# Side-chain swaps in a nanobody against ribosomal RNA small subunit methyltransferase D

The target is bacterial ribosomal RNA small subunit methyltransferase D: MGEIRITGGEFRGRIIRFPDEISLRPLTSFIRKAVFDSIDVEGAEILDLFAGSGSFGIEALSRGAKRVVFVEKSKKLSDAILKNLHALGIKSCKVVNQDVMSFLKSRSGREKYDIVFCDPPFSMNFDKDFFPLVKNFTRKYFILRRQKGKEIGDEKMLSEFFPYYKKRIYSDSVIFFAFERE

The starting nanobody, numbered sequentially along its chain, is: EVQLVESGGGLVQAGDSLRLSCTASGRTSSIKNMAWFRQAPGKEREFVSVIILSVGITDYADSVRGRFSISADSAKNTVYLQMNSLKPEDTAVYYCAVSFVSLLGWYKSQGQYEHWGQGTQVTVSS

Every structure and binding outcome described here is computed, not measured.

## S54N

The first round replaces S54, a CDR2 serine that hydrogen-bonds to D79 on a target helix, with asparagine. Predicted affinity decreases, and the starting design remains the current lead. N54 still bonds to D79, so the contacts do not explain the loss, though the longer amide may fit less comfortably than a compact hydroxyl.

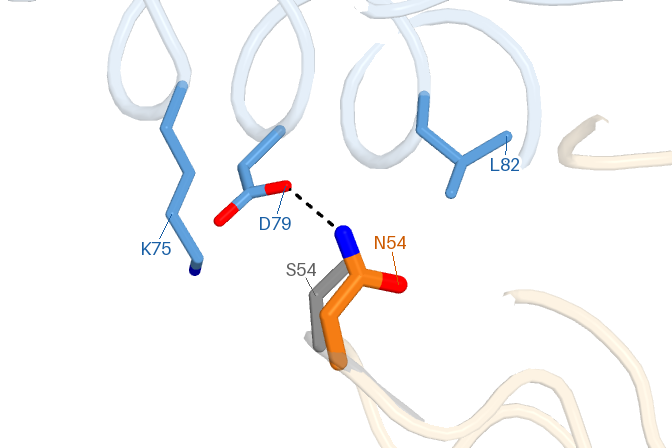
S54N is shown with target K75, D79 and L82, with the old side chain gray, the new one orange and target residues blue, as in all close-ups. Dashes in these pictures mark polar contacts in a single prediction; the description keeps to bonds found in a majority of the models.

## K32E/S54E

Glutamate replaces both CDR1 residue K32, which only grazes target N97, and S54, the partner of target D79. Predicted affinity falls sharply, and the pair is discarded. The model no longer places the nanobody with confidence. A carboxylate at position 54 would plausibly repel D79, but the charge reversal at position 32 may also contribute.

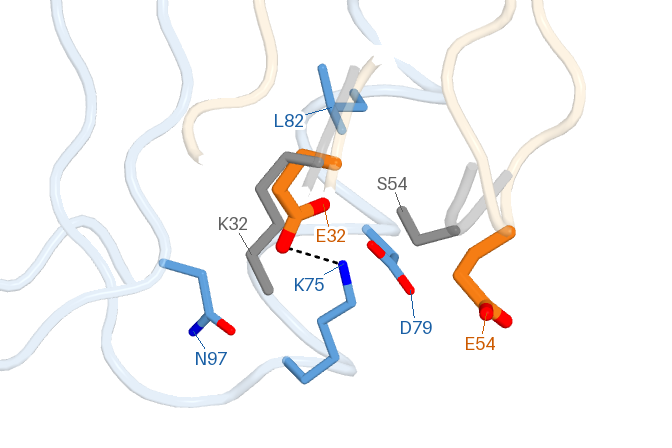
K32E and S54E appear with target K75, D79, L82 and N97.

## S54D/I57T

Here S54 becomes aspartate, while I57, a CDR2 residue resting against target H86, becomes threonine. The result is a large decrease in predicted affinity, so neither swap is kept. No reliable binding mode emerges. Again an acid is introduced beside target D79, and threonine also offers H86 less nonpolar surface; this round cannot separate the two effects.

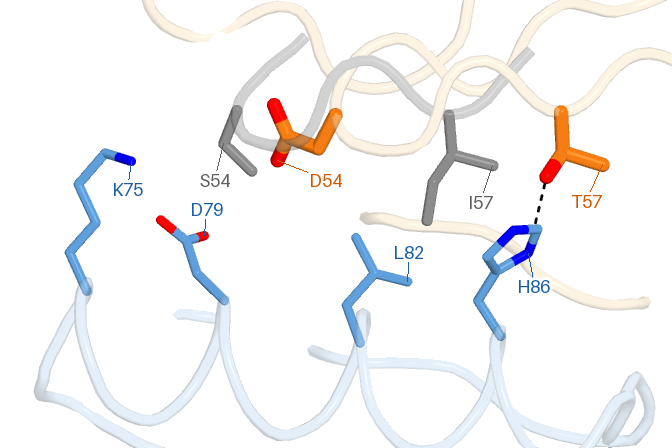
S54D and I57T are drawn with target K75, D79, L82 and H86.

## N33T

CDR1 residue N33, which has no persistent contact with the target, is changed to threonine. Predicted affinity increases, and this variant becomes the current lead. T33 makes no lasting contact either, but binder W106 now also lies against target S92. The benefit is probably indirect, perhaps through the way the β-branched threonine supports the neighbouring binding loops.

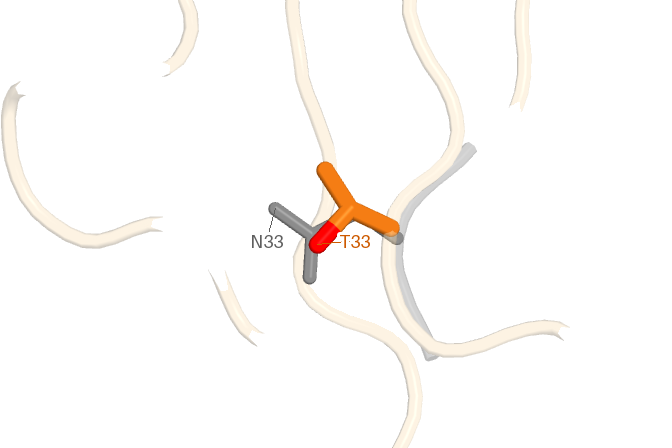
N33T is shown with no target residue close enough to draw.

## V101H

In CDR3, V101 sits against V96 on a target strand, and this round substitutes histidine. A steep drop in predicted affinity follows, and valine stays. The variant's placement on the target is uncertain. The imidazole ring may be too bulky here, and it offers no negative charge to the nearby target residues K94 and R107.

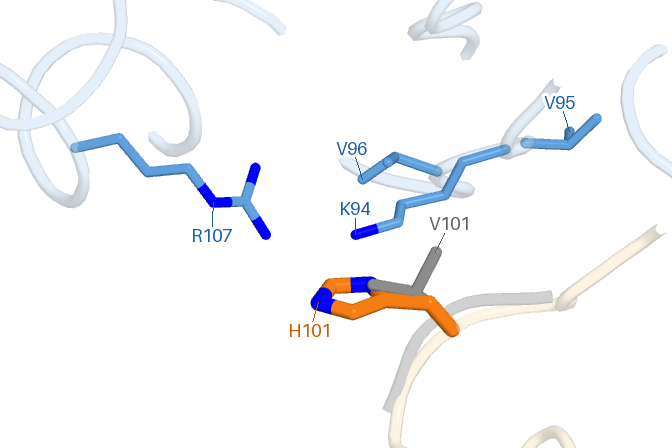
V101H is shown among target K94, V95, V96 and R107.

## L104P

CDR3 residue L104 touches target L85 with its side chain and forms a main-chain hydrogen bond with target C93. With proline in its place, predicted affinity decreases greatly, and the swap is rejected. The complex is no longer modelled with confidence. Proline lacks an amide hydrogen and restricts the backbone, so it probably disrupts pairing with the target strand, besides shortening the reach toward L85.

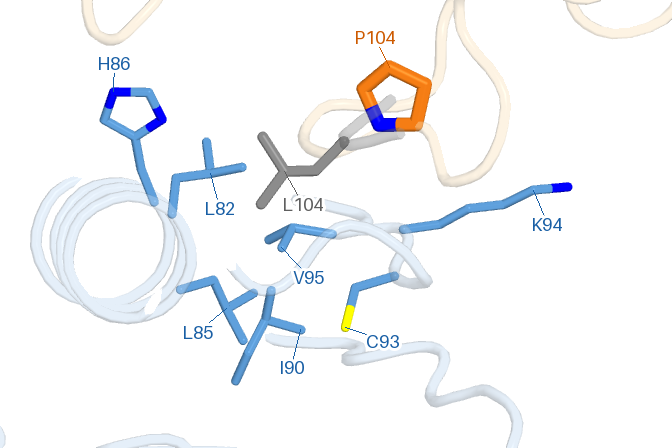
The L104P variant is laid onto the earlier design's pose, with target L82, L85, H86, I90, C93, K94 and V95.

## V101D/W106E

Two CDR3 residues become acidic: V101, which contacts target V96, and W106, which lies against target R67, S92 and K94. Together the swaps raise predicted affinity, and both join N33T in the current lead.

D101 keeps the V96 contact, packs against target K94 and forms salt bridges with target K94 and R107. E106 pairs with target R67 and touches C93, against which binder L104 now also packs. Charge complementarity with this basic surface is the likely reason for the gain, although the round does not show how much each swap contributes.

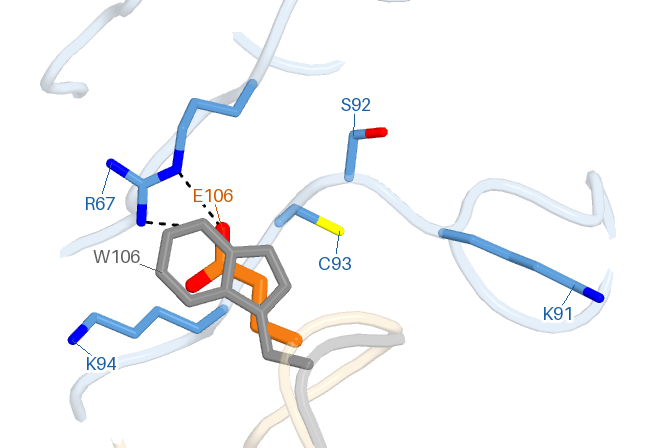
W106E is drawn with target R67, K91, S92, C93 and K94.

## D101E/L104F

This round lengthens D101, the partner of target K94, V96 and R107, to glutamate. It also puts phenylalanine in place of L104, which contacts target L85 and C93. Predicted affinity is far lower, and the current lead stands. The model finds no dependable arrangement for the complex. Since charge and hydrophobicity are preserved, shape is the likelier problem: the longer acid may misplace its carboxylate, the rigid ring may crowd the target helix, or both.

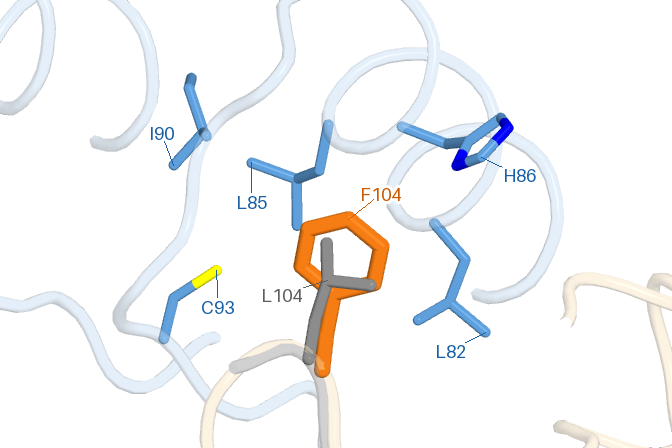
L104F appears with target L82, L85, H86, I90 and C93.

## Y107E

The binder's Y107, a CDR3 residue without a stable target contact, becomes glutamate. This increases predicted affinity and is carried forward with the three earlier swaps. E107 does not consistently touch the target either. Elsewhere, however, binder I52 now packs against target L82, and binder D59 forms a salt bridge with target K91. The loops may settle differently without the tyrosine, or the added negative charge may suit the basic surface at a distance.

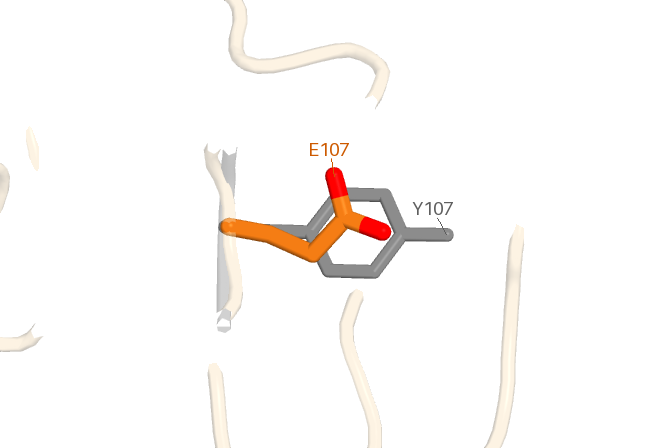
Y107E is shown without target residues, none being near enough to draw.

## V55I

CDR2 residue V55 lies along the target helix, touching D79, L82 and K83, and isoleucine extends it by one carbon. The swap lowers predicted affinity and is dropped. I55 meets the same residues, but binder I52 loses its contact with target L82. The extra bulk may hold CDR2 slightly away from the helix.

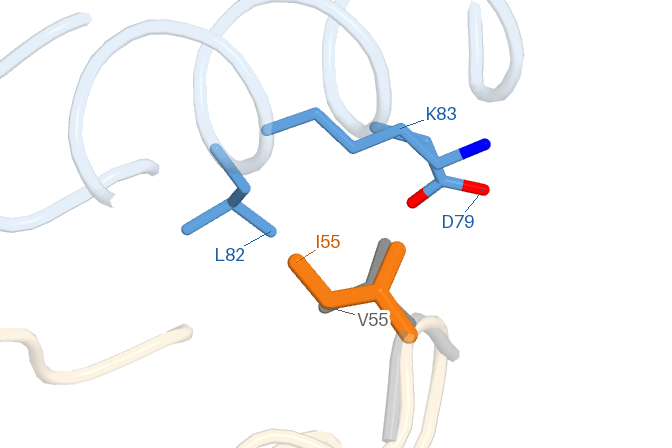
V55I is drawn against target D79, L82 and K83.

## S102F/E106Q

CDR3 residue S102 packs against target L82 and V95 and pairs with the V95 backbone; it becomes phenylalanine. E106, which bridges to target R67 and touches C93, becomes glutamine. Predicted affinity decreases substantially, leaving the current lead unchanged. The resulting complex is too uncertain for its contacts to be read. A large ring could pry the paired backbones apart, and a neutral amide cannot form the salt bridge, so either swap could be responsible.

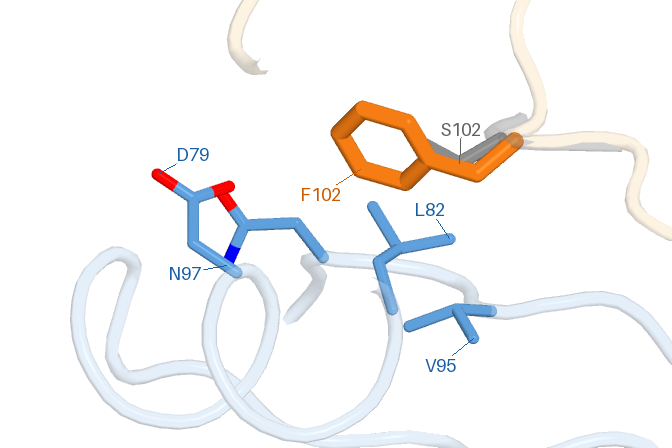
S102F is shown with target D79, L82, V95 and N97.

## L104M

Methionine replaces L104, which in the current lead packs against target L85 and C93 and makes main-chain hydrogen bonds with target S92 and C93. Predicted affinity is essentially unchanged, and leucine is retained. M104 preserves these interactions and also reaches target L82. A flexible nonpolar chain appears to fit, though the cost of ordering it may offset the added contact.

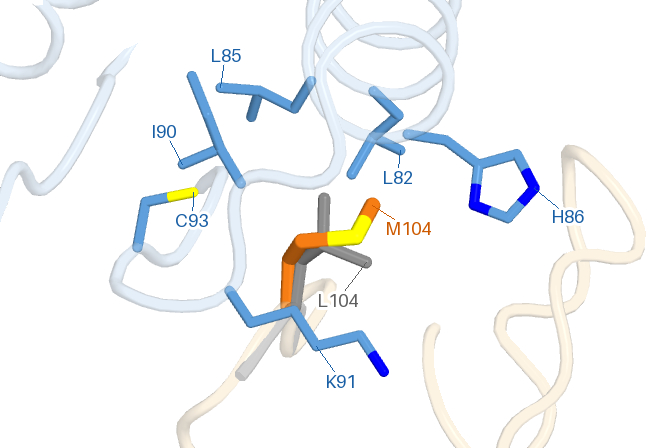
L104M appears among target L82, L85, H86, I90, K91 and C93.

## I57L/S102N

I57, beside target H86, becomes leucine, while S102, which contacts target L82 and V95, becomes asparagine. The pair brings a large decrease in predicted affinity and is set aside. Yet L57 still touches H86, and N102 keeps the serine's interactions while adding a side-chain hydrogen bond to the V95 backbone. The contacts therefore do not account for the outcome. Burying a larger polar group at position 102 may be costly, but the swap at position 57 cannot be excluded.

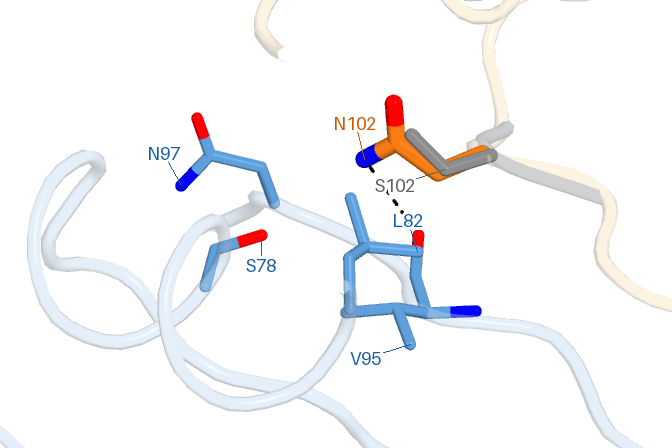
S102N is drawn with target S78, L82, V95 and N97.

## I52M

CDR2 residue I52, which rests on target L82, is exchanged for methionine. Predicted affinity declines, so isoleucine stays. M52 only brushes L82. Binder L104 gains a contact with that residue, but binder S102 and E106 lose their packing against target V95 and C93, respectively. The branched isoleucine may help hold the adjacent CDR3 in register.

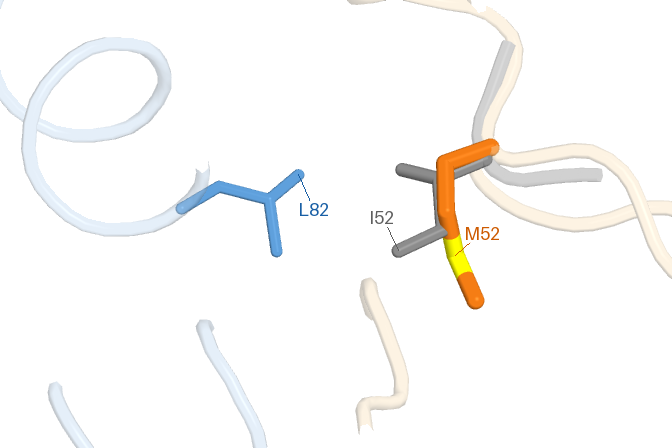
I52M is shown beside target L82.

## D101S

Serine replaces D101, which packs against target K94 and V96 and forms salt bridges with target K94 and R107. Predicted affinity decreases steeply, and the aspartate is kept. S101 retains only the packing against K94, losing the salt bridges and the V96 contact. Because this swap is made alone, it shows that the current lead depends on its aspartate, probably for both charge and fit.

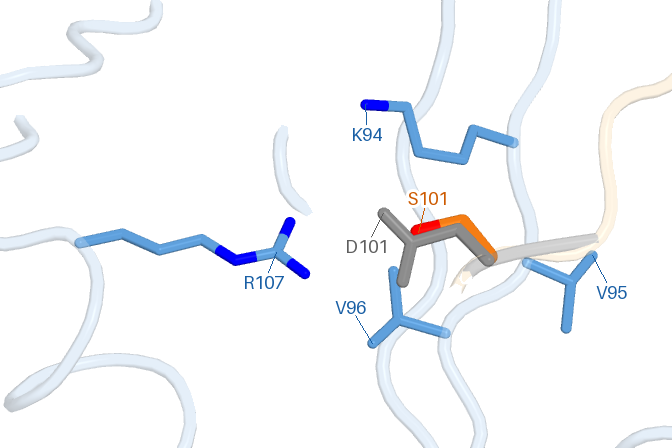
D101S appears with target K94, V95, V96 and R107.

## What the target wants from a binder

The best design overall carries N33T/V101D/W106E/Y107E. Its predicted affinity is far higher than that of the starting nanobody, and its interface is modelled with confidence.

Its sequence is: EVQLVESGGGLVQAGDSLRLSCTASGRTSSIKTMAWFRQAPGKEREFVSVIILSVGITDYADSVRGRFSISADSAKNTVYLQMNSLKPEDTAVYYCAVSFDSLLGEEKSQGQYEHWGQGTQVTVSS

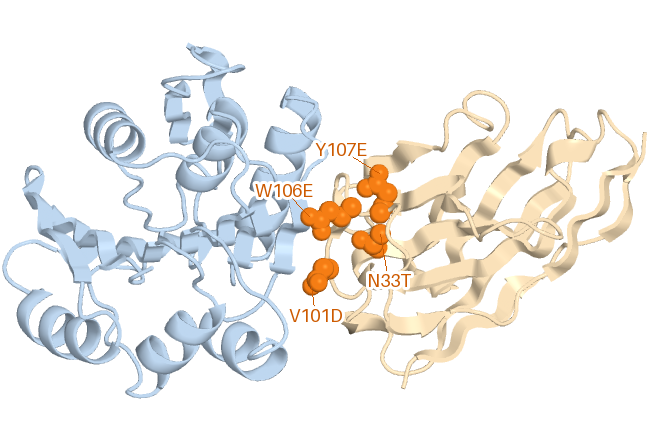
The whole final complex is shown with the target pale blue, the binder pale orange and the side chains that differ from the start as orange spheres.

The predictions favor a CDR3 whose backbone pairs with target S92, C93 and V95. Along it, they prefer a small serine at binder position 102 and leucine or methionine at 104, facing target L85. Binder L103 and Q112, never varied, add packing and a hydrogen bond at target K94.

Acids are favored where they meet basic target residues: binder D101 with K94 and R107, E106 with R67, and D59 with K91. Against the target helix, the predictions prefer the original CDR2 side chains, with S54 bonding to D79 and the branched, nonpolar I52, V55 and I57 covering L82, K83 and H86. Binder T33 and E107 also raise predicted affinity, apparently without direct contact.

The predictions argue against proline at binder position 104, histidine or serine at 101, and even the modest swaps S54N, V55I and I52M. Acids at 54, larger residues at 102, phenylalanine at 104, glutamate at 101, glutamine at 106 and the swaps at 32 and 57 also look unfavorable, though each is seen only alongside another swap.